A nanobody against a helical face of chorismate mutase

An arginine stands out from one helix of this chorismate mutase from Methanomicrobia, offering a positive charge beside an acidic neighbor. It belongs to a largely helical site that was the target of a 115-residue nanobody. The binding outcomes described here rest on computed assessments of predicted structures, and neither was measured.

Target sequence: MSLEHIRMDIARVDDDIIRLLARRMELAELVLKEKKRLGLPINDDRQNALVLKRAMEKATELNVDTAAVREVFSILIRMSIDRQHEMSGEGNL

Starting nanobody: QVQLQESGGGLVQAGGSLRLSCAASGSSISKNPVTWYRQAPGKQREWVATMEPNGLLIYASSVEGRFTLSRDNAKNTVYLQMNSLKPEDTAVYYCNLSTRRGRYWGQGTQVTVSS

The predicted pose of the binder on its target:
Amino acid sequence: MSLEHIRMDIARVDDDIIRLLARRMELAELVLKEKKRLGLPINDDRQNALVLKRAMEKATELNVDTAAVREVFSILIRMSIDRQHEMSGEGNL
Amino acid sequence: QVQLQESGGGLVQAGGSLRLSCAASGSSISKNPVTWYRQAPGKQREWVATMEPNGLLIYASSVEGRFTLSRDNAKNTVYLQMNSLKPEDTAVYYCNLSTRRGRYWGQGTQVTVSS
Repeated sequence: MSLEHIRMDIARVDDDIIRLLARRMELAELVLKEKKRLGLPINDDRQNALVLKRAMEKATELNVDTAAVREVFSILIRMSIDRQHEMSGEGNL
Repeated sequence: QVQLQESGGGLVQAGGSLRLSCAASGSSISKNPVTWYRQAPGKQREWVATMEPNGLLIYASSVEGRFTLSRDNAKNTVYLQMNSLKPEDTAVYYCNLSTRRGRYWGQGTQVTVSS
């Protein structure tokens, strides 16, 4: 397989990653709806820790650097929290 | 100027125990997550356990029930008590302090578990 074909495959993987990020953000919006219905706070430290644990366990299973995966998922959690605050009127608009 | 030093590694027979220490300077362990990772030859870094600033302790499934985190804030040190050790626990163990300004690693301490 040529370097050009490998780079094309990486680009396809990157597209899939972005599509999954978009889906994850849609789910963050649904989570906010349910939190409002139940009177729950947006930030949940225990749930965030469980998300990180699950991600690092999966990374271990796949032999991926778990320290790097922790960093990626910390960003994803921050993105979700920031989006929920924005939608709730706690952000800029 | 943040520095971490692991200690307490060594050679131990299966079923034995070791206590690892991660002593920090230049930053407080009580205000930041402290994580133990391990790395065996030919493998990527594997998460072992995390102490969150609020005191929440989280363990990888492979070590839960055998390993216990604790800390001594006066000594700015986190401990990993490792009981019922198995040959698959053989690795270099690293502690990591994650702060807003960066990620800091110690040099590691070797743990070797013989059968």

Numbering runs sequentially along each chain and follows no antibody scheme. That arginine, the target's R70, formed a salt bridge with the binder's E52 in CDR2. Much of the remaining interface came from the nanobody framework, where Y37, Q44, R45, E46, W47, S61 and W105 met the target between K53 and A67. Each trial was built on the best design so far and compared with it.

In the first trial, E52I/L56Y/Y59N was predicted to weaken binding greatly. The binder's E52 had paired with the target's R70, L56 had rested against the target's R46, and Y59 had made a backbone hydrogen bond to the target's K53. The variant could not be placed reliably. Isoleucine cannot form a salt bridge, a plausible cost, but any of the three substitutions could have contributed.

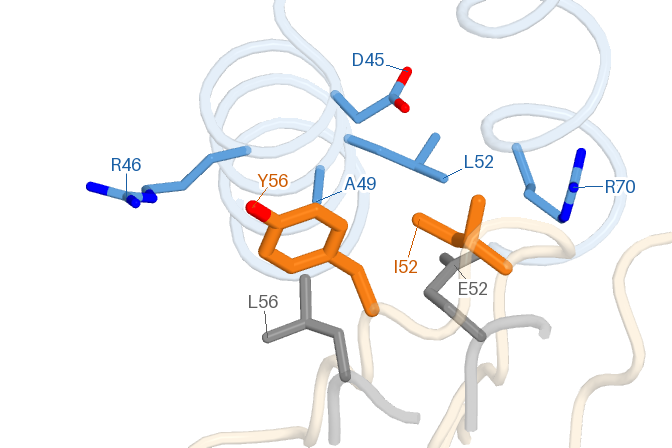
L56Y and E52I near the target's R46 and R70, with old side chains in gray, new ones in orange and target residues in blue. These views use one predicted model apiece and draw its polar contacts as dashes; some don't hold up in repeat predictions, and the text doesn't count them.

Variant N54D was classed by the prediction as affinity-lowering. The binder's N54, in CDR2, had grazed the target's D45, whereas aspartate kept no consistent contact. Repulsion between the two carboxylates is a likely explanation.

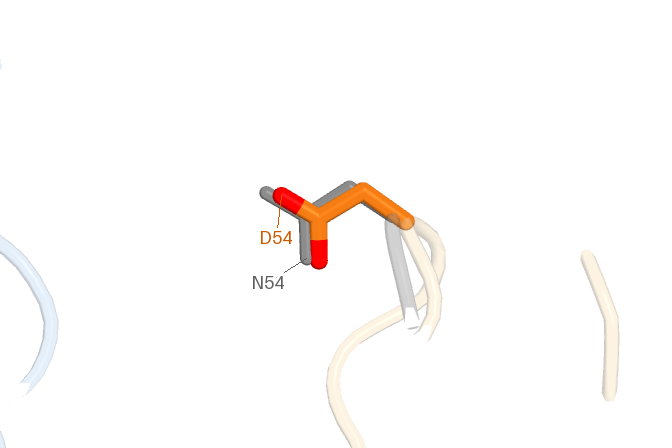
N54D, with the old binder laid onto the new pose and no target residue close enough to be drawn.

T35R/L56F gave a much worse binder in the modelling. No dependable complex emerged. The binder's T35, in CDR1, had lain at the edge of the target's R70, so an arginine there may have brought like charges together. Phenylalanine also added bulk where leucine had met the target's R46, and the two effects could not be separated.

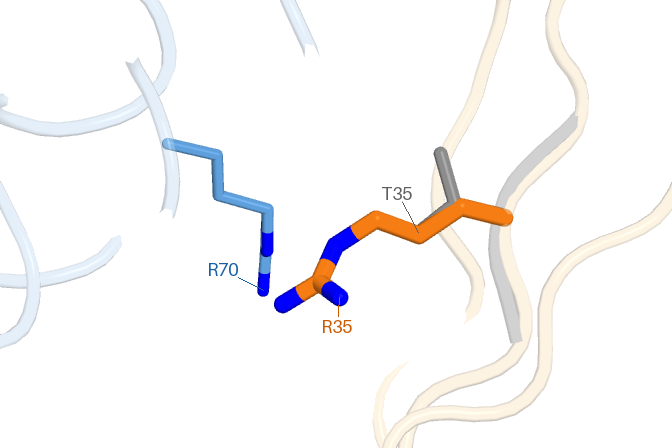
T35R beside the target's R70, with the variant laid onto the earlier design's pose.

Scoring T50A/L56F suggested far poorer binding to the target. The binder's T50, in CDR2, had only brushed the target's R70, and again the variant's placement was uncertain. The recurrence of L56F cast suspicion on a rigid ring beside the target's R46, although it was never tested alone.

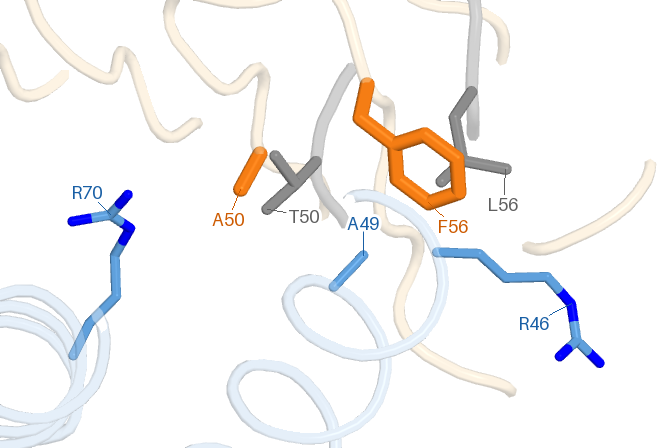
L56F and T50A with the target's R46, A49 and R70.

I58T improved predicted binding. In CDR2, isoleucine had packed against the target's A49 and K53, while threonine retained only a glancing contact with A49. The contacts therefore do not explain the gain, though a smaller, more polar side chain may be easier to accommodate beside a lysine. I58T was carried forward.

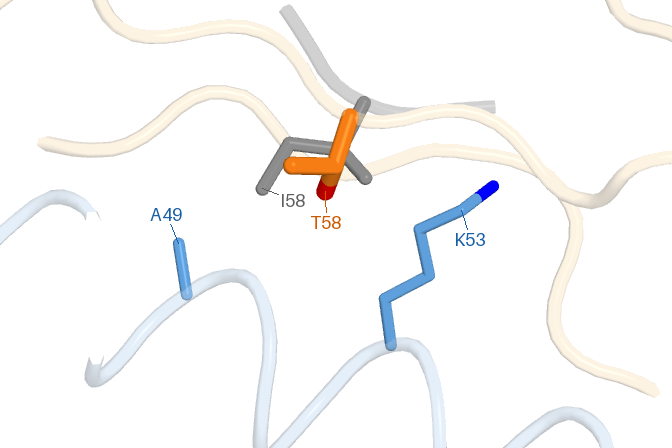
I58T beside the target's A49 and K53.

Variant Y59F was computed to be roughly affinity-preserving. Both residues hydrogen-bonded to the target's K53 through the binder's backbone, which suggests that the tyrosine hydroxyl contributed little. The best design so far kept its tyrosine.

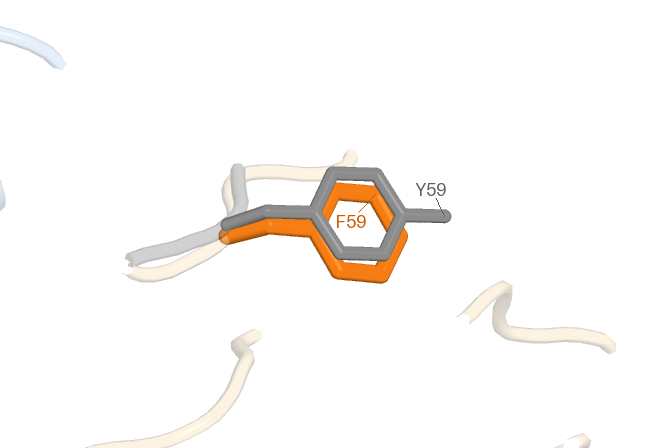
Y59F, with no target residue close enough to be drawn.

N54S/R103Q made a better binder by prediction. Serine, like the asparagine before it, just reached the target's D45. In CDR3, R103 had by then been making a salt bridge with the target's E71, and glutamine kept the packing there without the charge pair. Exposed salt bridges often yield little because water competes for both partners, but the contacts do not show why the design improved. Both substitutions were retained.

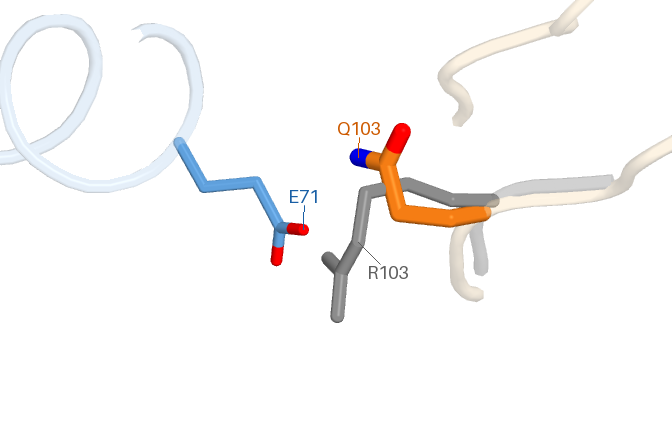
R103Q beside the target's E71.

Scoring T50P/S54T/L56I pointed to much poorer binding. Proline kept the faint contacts of T50 with the target's M56 and R70, threonine packed on the target's D45, and isoleucine added D45 to leucine's contacts with R46 and A49. Elsewhere, despite small gains, the binder's Q44 lost its hydrogen bond to the target's N63 and its packing on V64 and D65. The binder's R100 also came near the target's R78, a like charge. Closer packing in CDR2 may have come at the framework's expense.

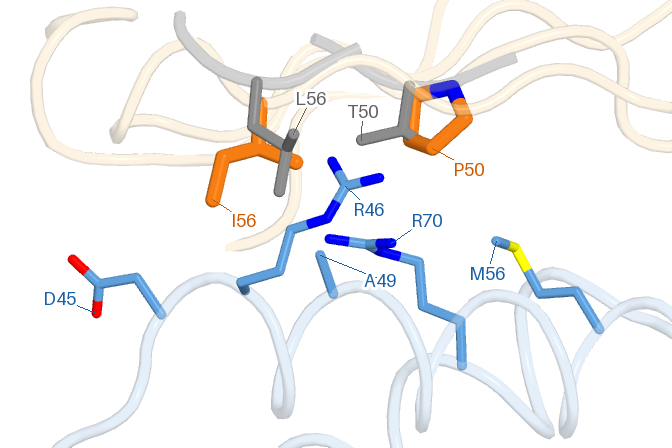
L56I and T50P with the target's D45, R46, A49, M56 and R70.

S54Q/L56Q was expected to weaken binding. The longer side chain at binder position 54 packed on the target's D45, but glutamine at 56 kept only the target's A49 and let go of R46. Leucine may better suit the hydrocarbon stem of that arginine. Once more the binder's Q44 lost its bond to the target's N63, and the binder's R100 approached the target's R78.

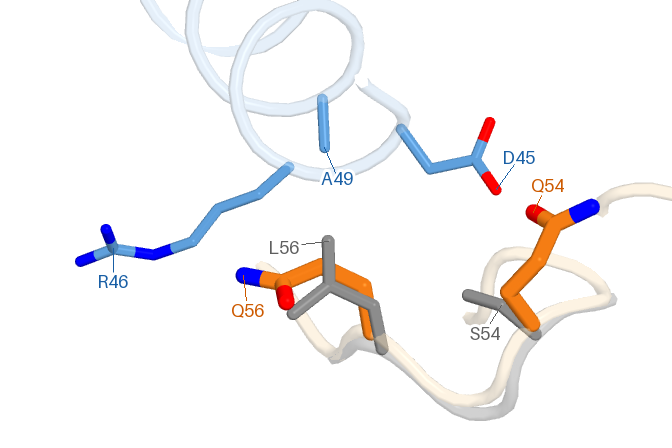
L56Q and S54Q with the target's D45, R46 and A49.

Variant T35V/E52V/L56I was rated affinity-lowering in the calculation. Valine at binder position 35 packed on the target's R70, and the binder's S98 gained a hydrogen bond to it, but valine at 52 lost the salt bridge and made no lasting contact. Isoleucine traded the target's A49 for D45 while keeping R46, and the bond from the binder's Q44 to the target's N63 disappeared. The new contacts apparently could not offset these losses.

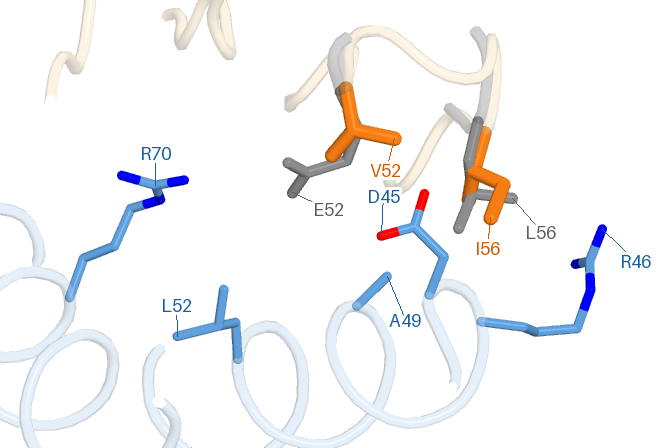
L56I and E52V with the target's D45, R46, A49, L52 and R70.

P33V/P53S/R101S yielded a better predicted binder. Valine in CDR1 skimmed the target's R70 as proline had, and binder positions 53 and 101 had no persistent contact before or after. However, the binder's S54 and L56 now packed on the target's D45. Removing prolines may have let the loops settle, and removing an arginine may have eased repulsion, but no single substitution can take the credit. All three joined the best design so far.

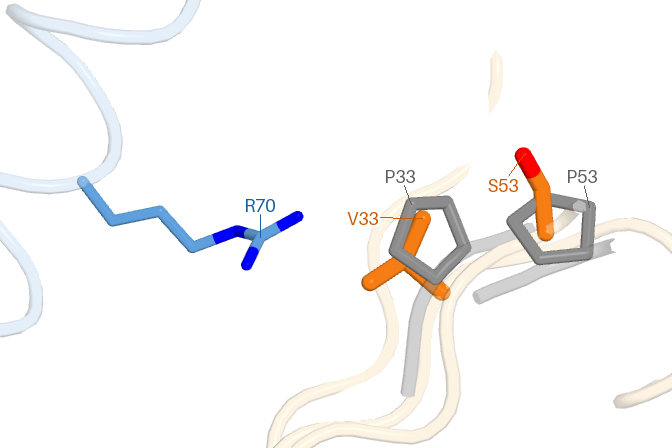
P33V and P53S, shown with the target's R70.

Scoring L56M suggested essentially unchanged binding to the target. Methionine held the contact with the target's R46 while giving up leucine's contact with D45. A flexible, nonpolar chain thus seemed an adequate replacement, and the D45 contact dispensable at this position. Leucine stayed.

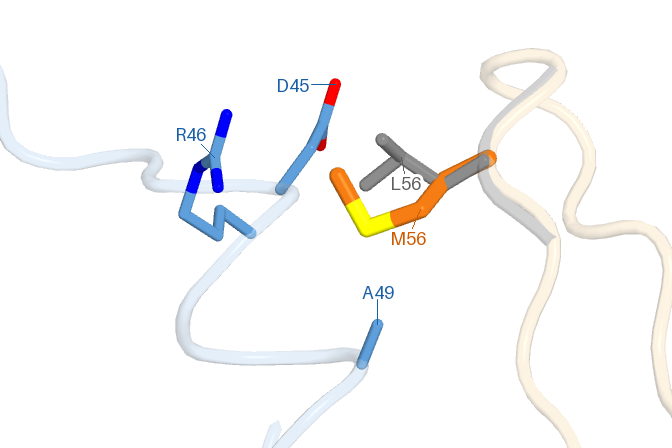
L56M with the target's D45, R46 and A49.

V33P/Q103R weakened binding in the model. These reversions left the light contact with the target's R70 as it was and restored the salt bridge from binder position 103 to the target's E71. The contacts do not account for the decline. The result agreed with the earlier gains, without revealing which position mattered.

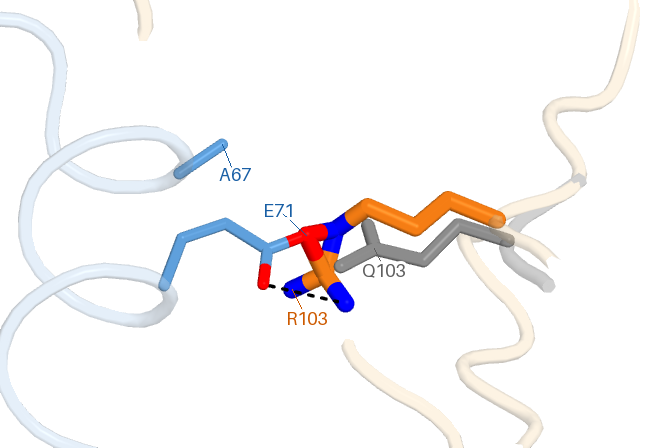
Q103R with the target's A67 and E71.

Variant T35D/L56I was predicted to be strongly affinity-lowering. Aspartate turned a marginal contact with the target's R70 into a salt bridge, and isoleucine packed on the target's D45 and R46 as leucine had. The binder's T58 gained packing on the target's K53, but the binder's Q44 lost its hold on the target's N63 and D65. That bond to N63 had vanished in every variant containing L56I, hinting that branching near the backbone shifts the binder, though other substitutions were always present.

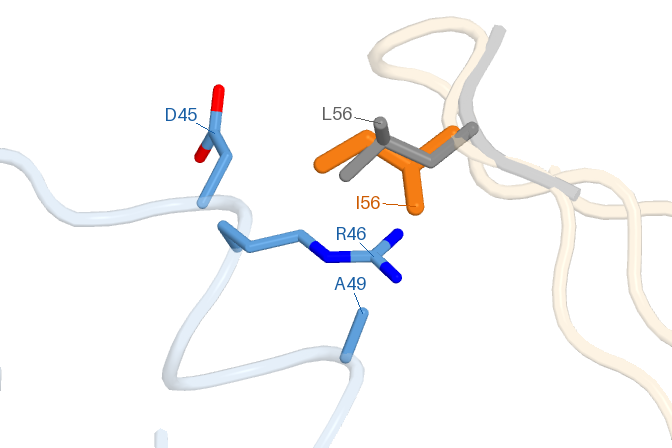
L56I with the target's D45, R46 and A49.

T35D/T50E/T58I came out as a far worse binder in the prediction. The three threonines had made only light contacts, T35 with the target's R70, T50 with its M56 and R70, and T58 with its A49. No trustworthy arrangement was found for the variant. Two more carboxylates near the binder's E52 may have crowded negative charge around one arginine, and T58I also undid an earlier gain.

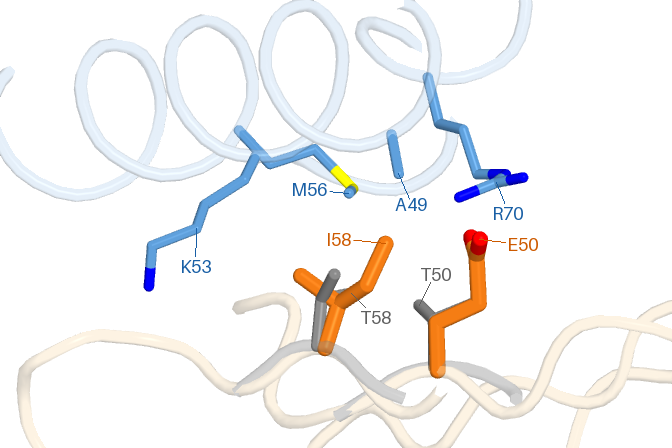
T50E and T58I with the target's A49, K53, M56 and R70, the variant laid onto the earlier design's pose.

Scoring E52Q/S54H suggested much poorer binding. The binder's E52 had paired with the target's R70 and S54 had packed on the target's D45, but the variant had no well-defined position on the target. Glutamine keeps nearly the shape of glutamate without its charge, which points toward a need for the salt bridge. The bulkier histidine could also have been responsible.

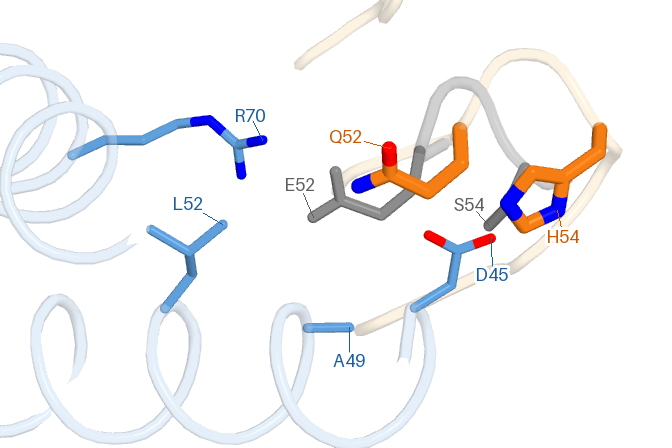
E52Q and S54H with the target's D45, A49, L52 and R70, the variant laid onto the earlier design's pose.

S54A/T58D sharply weakened predicted binding. Alanine lost serine's contact with the target's D45. Aspartate grazed the target's A49, as threonine had, and also K53, but formed no salt bridge with that lysine. The binder's L56 came away from the target's D45 and R46, and Y59 lost its backbone bond to the target's K53, suggesting that much of CDR2 had loosened.

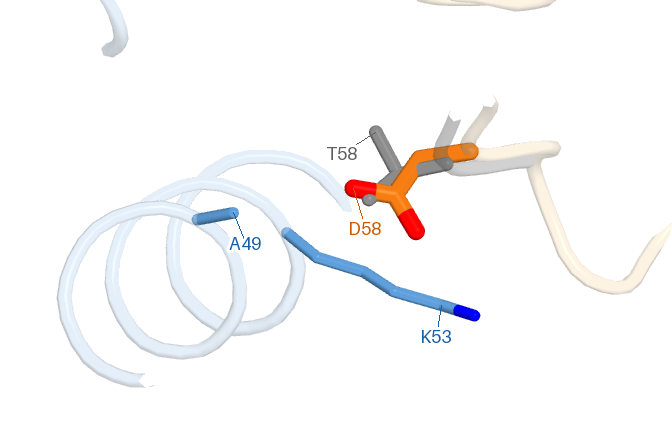
T58D beside the target's A49 and K53.

Variant V33M/T35S/L56Y was modelled as strongly affinity-lowering. Methionine packed more fully on the target's R70, while serine stayed at its margin. Tyrosine hydrogen-bonded to the target's R46 and packed on R46 and A49, but no longer met D45. The binder's S54 also left the target's D45, and Q103 left the target's E71. Accommodating the larger side chains may have displaced contacts at both ends of the site.

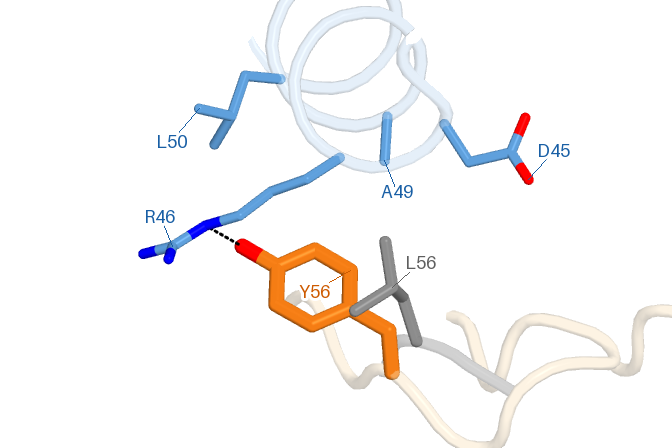
L56Y with the target's D45, R46, A49 and L50.

T35P/T58D gave a much worse binder by computation. The two threonines had lightly touched the target's R70 and A49, respectively, and the variant could not be positioned with confidence. Proline removes a backbone hydrogen-bond donor and may have distorted the strand at binder position 35. Aspartate at 58 had also featured in an earlier large loss, so either could have been the cause.

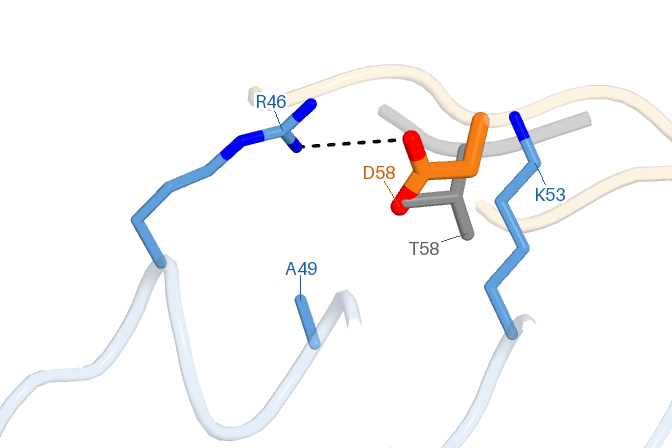
T58D with the target's R46, A49 and K53.

The best design overall came from the eleventh trial and carried P33V/P53S/N54S/I58T/R101S/R103Q. It was predicted to bind far better than the starting nanobody, with a confidently modelled interface. It kept the original framework contacts and also showed a salt bridge between the binder's E64 and the target's K53.

Final nanobody: QVQLQESGGGLVQAGGSLRLSCAASGSSISKNVVTWYRQAPGKQREWVATMESSGLLTYASSVEGRFTLSRDNAKNTVYLQMNSLKPEDTAVYYCNLSTRSGQYWGQGTQVTVSS

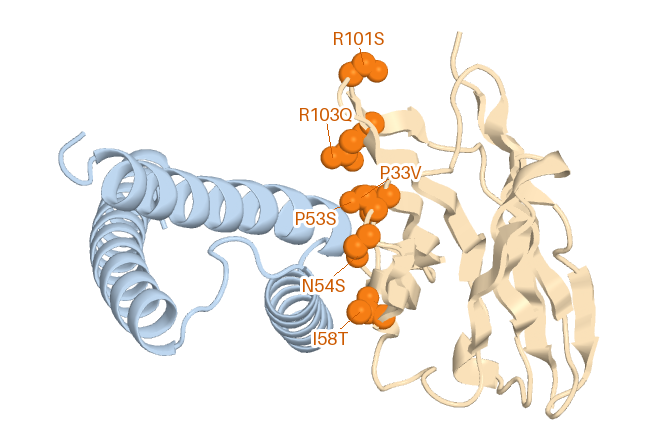
The whole final complex, with the target in pale blue, the binder in pale orange and side chains that differ from the start as orange spheres.

The predictions favor a binder that keeps its framework seated on this target. The aromatic Y37, W47 and W105 covered the target's T66 and A67, with W47 extending over K53, M56 and E57. The binder's Q44 and R45 held the target's N63 to T66, and S61 bonded to the target's E57. These positions were never substituted, but loosening at Q44 repeatedly accompanied poorer predicted binding.

In CDR2, the predictions favor glutamate at 52 facing the target's R70, and leucine or methionine at 56 against the target's R46. They also favor threonine over isoleucine at 58 and accept tyrosine or phenylalanine at 59. Serine at 54, valine at 33 and glutamine at 103 belonged to favored combinations, as did serine at 53 and 101. They disfavor aspartate at 54 beside the target's D45. On the weaker evidence of combined substitutions, they also argue against aromatic residues or isoleucine at 56, aspartate at 58, and replacing the threonines at 35 and 50. An added salt bridge or closer local packing did not by itself ensure a better prediction.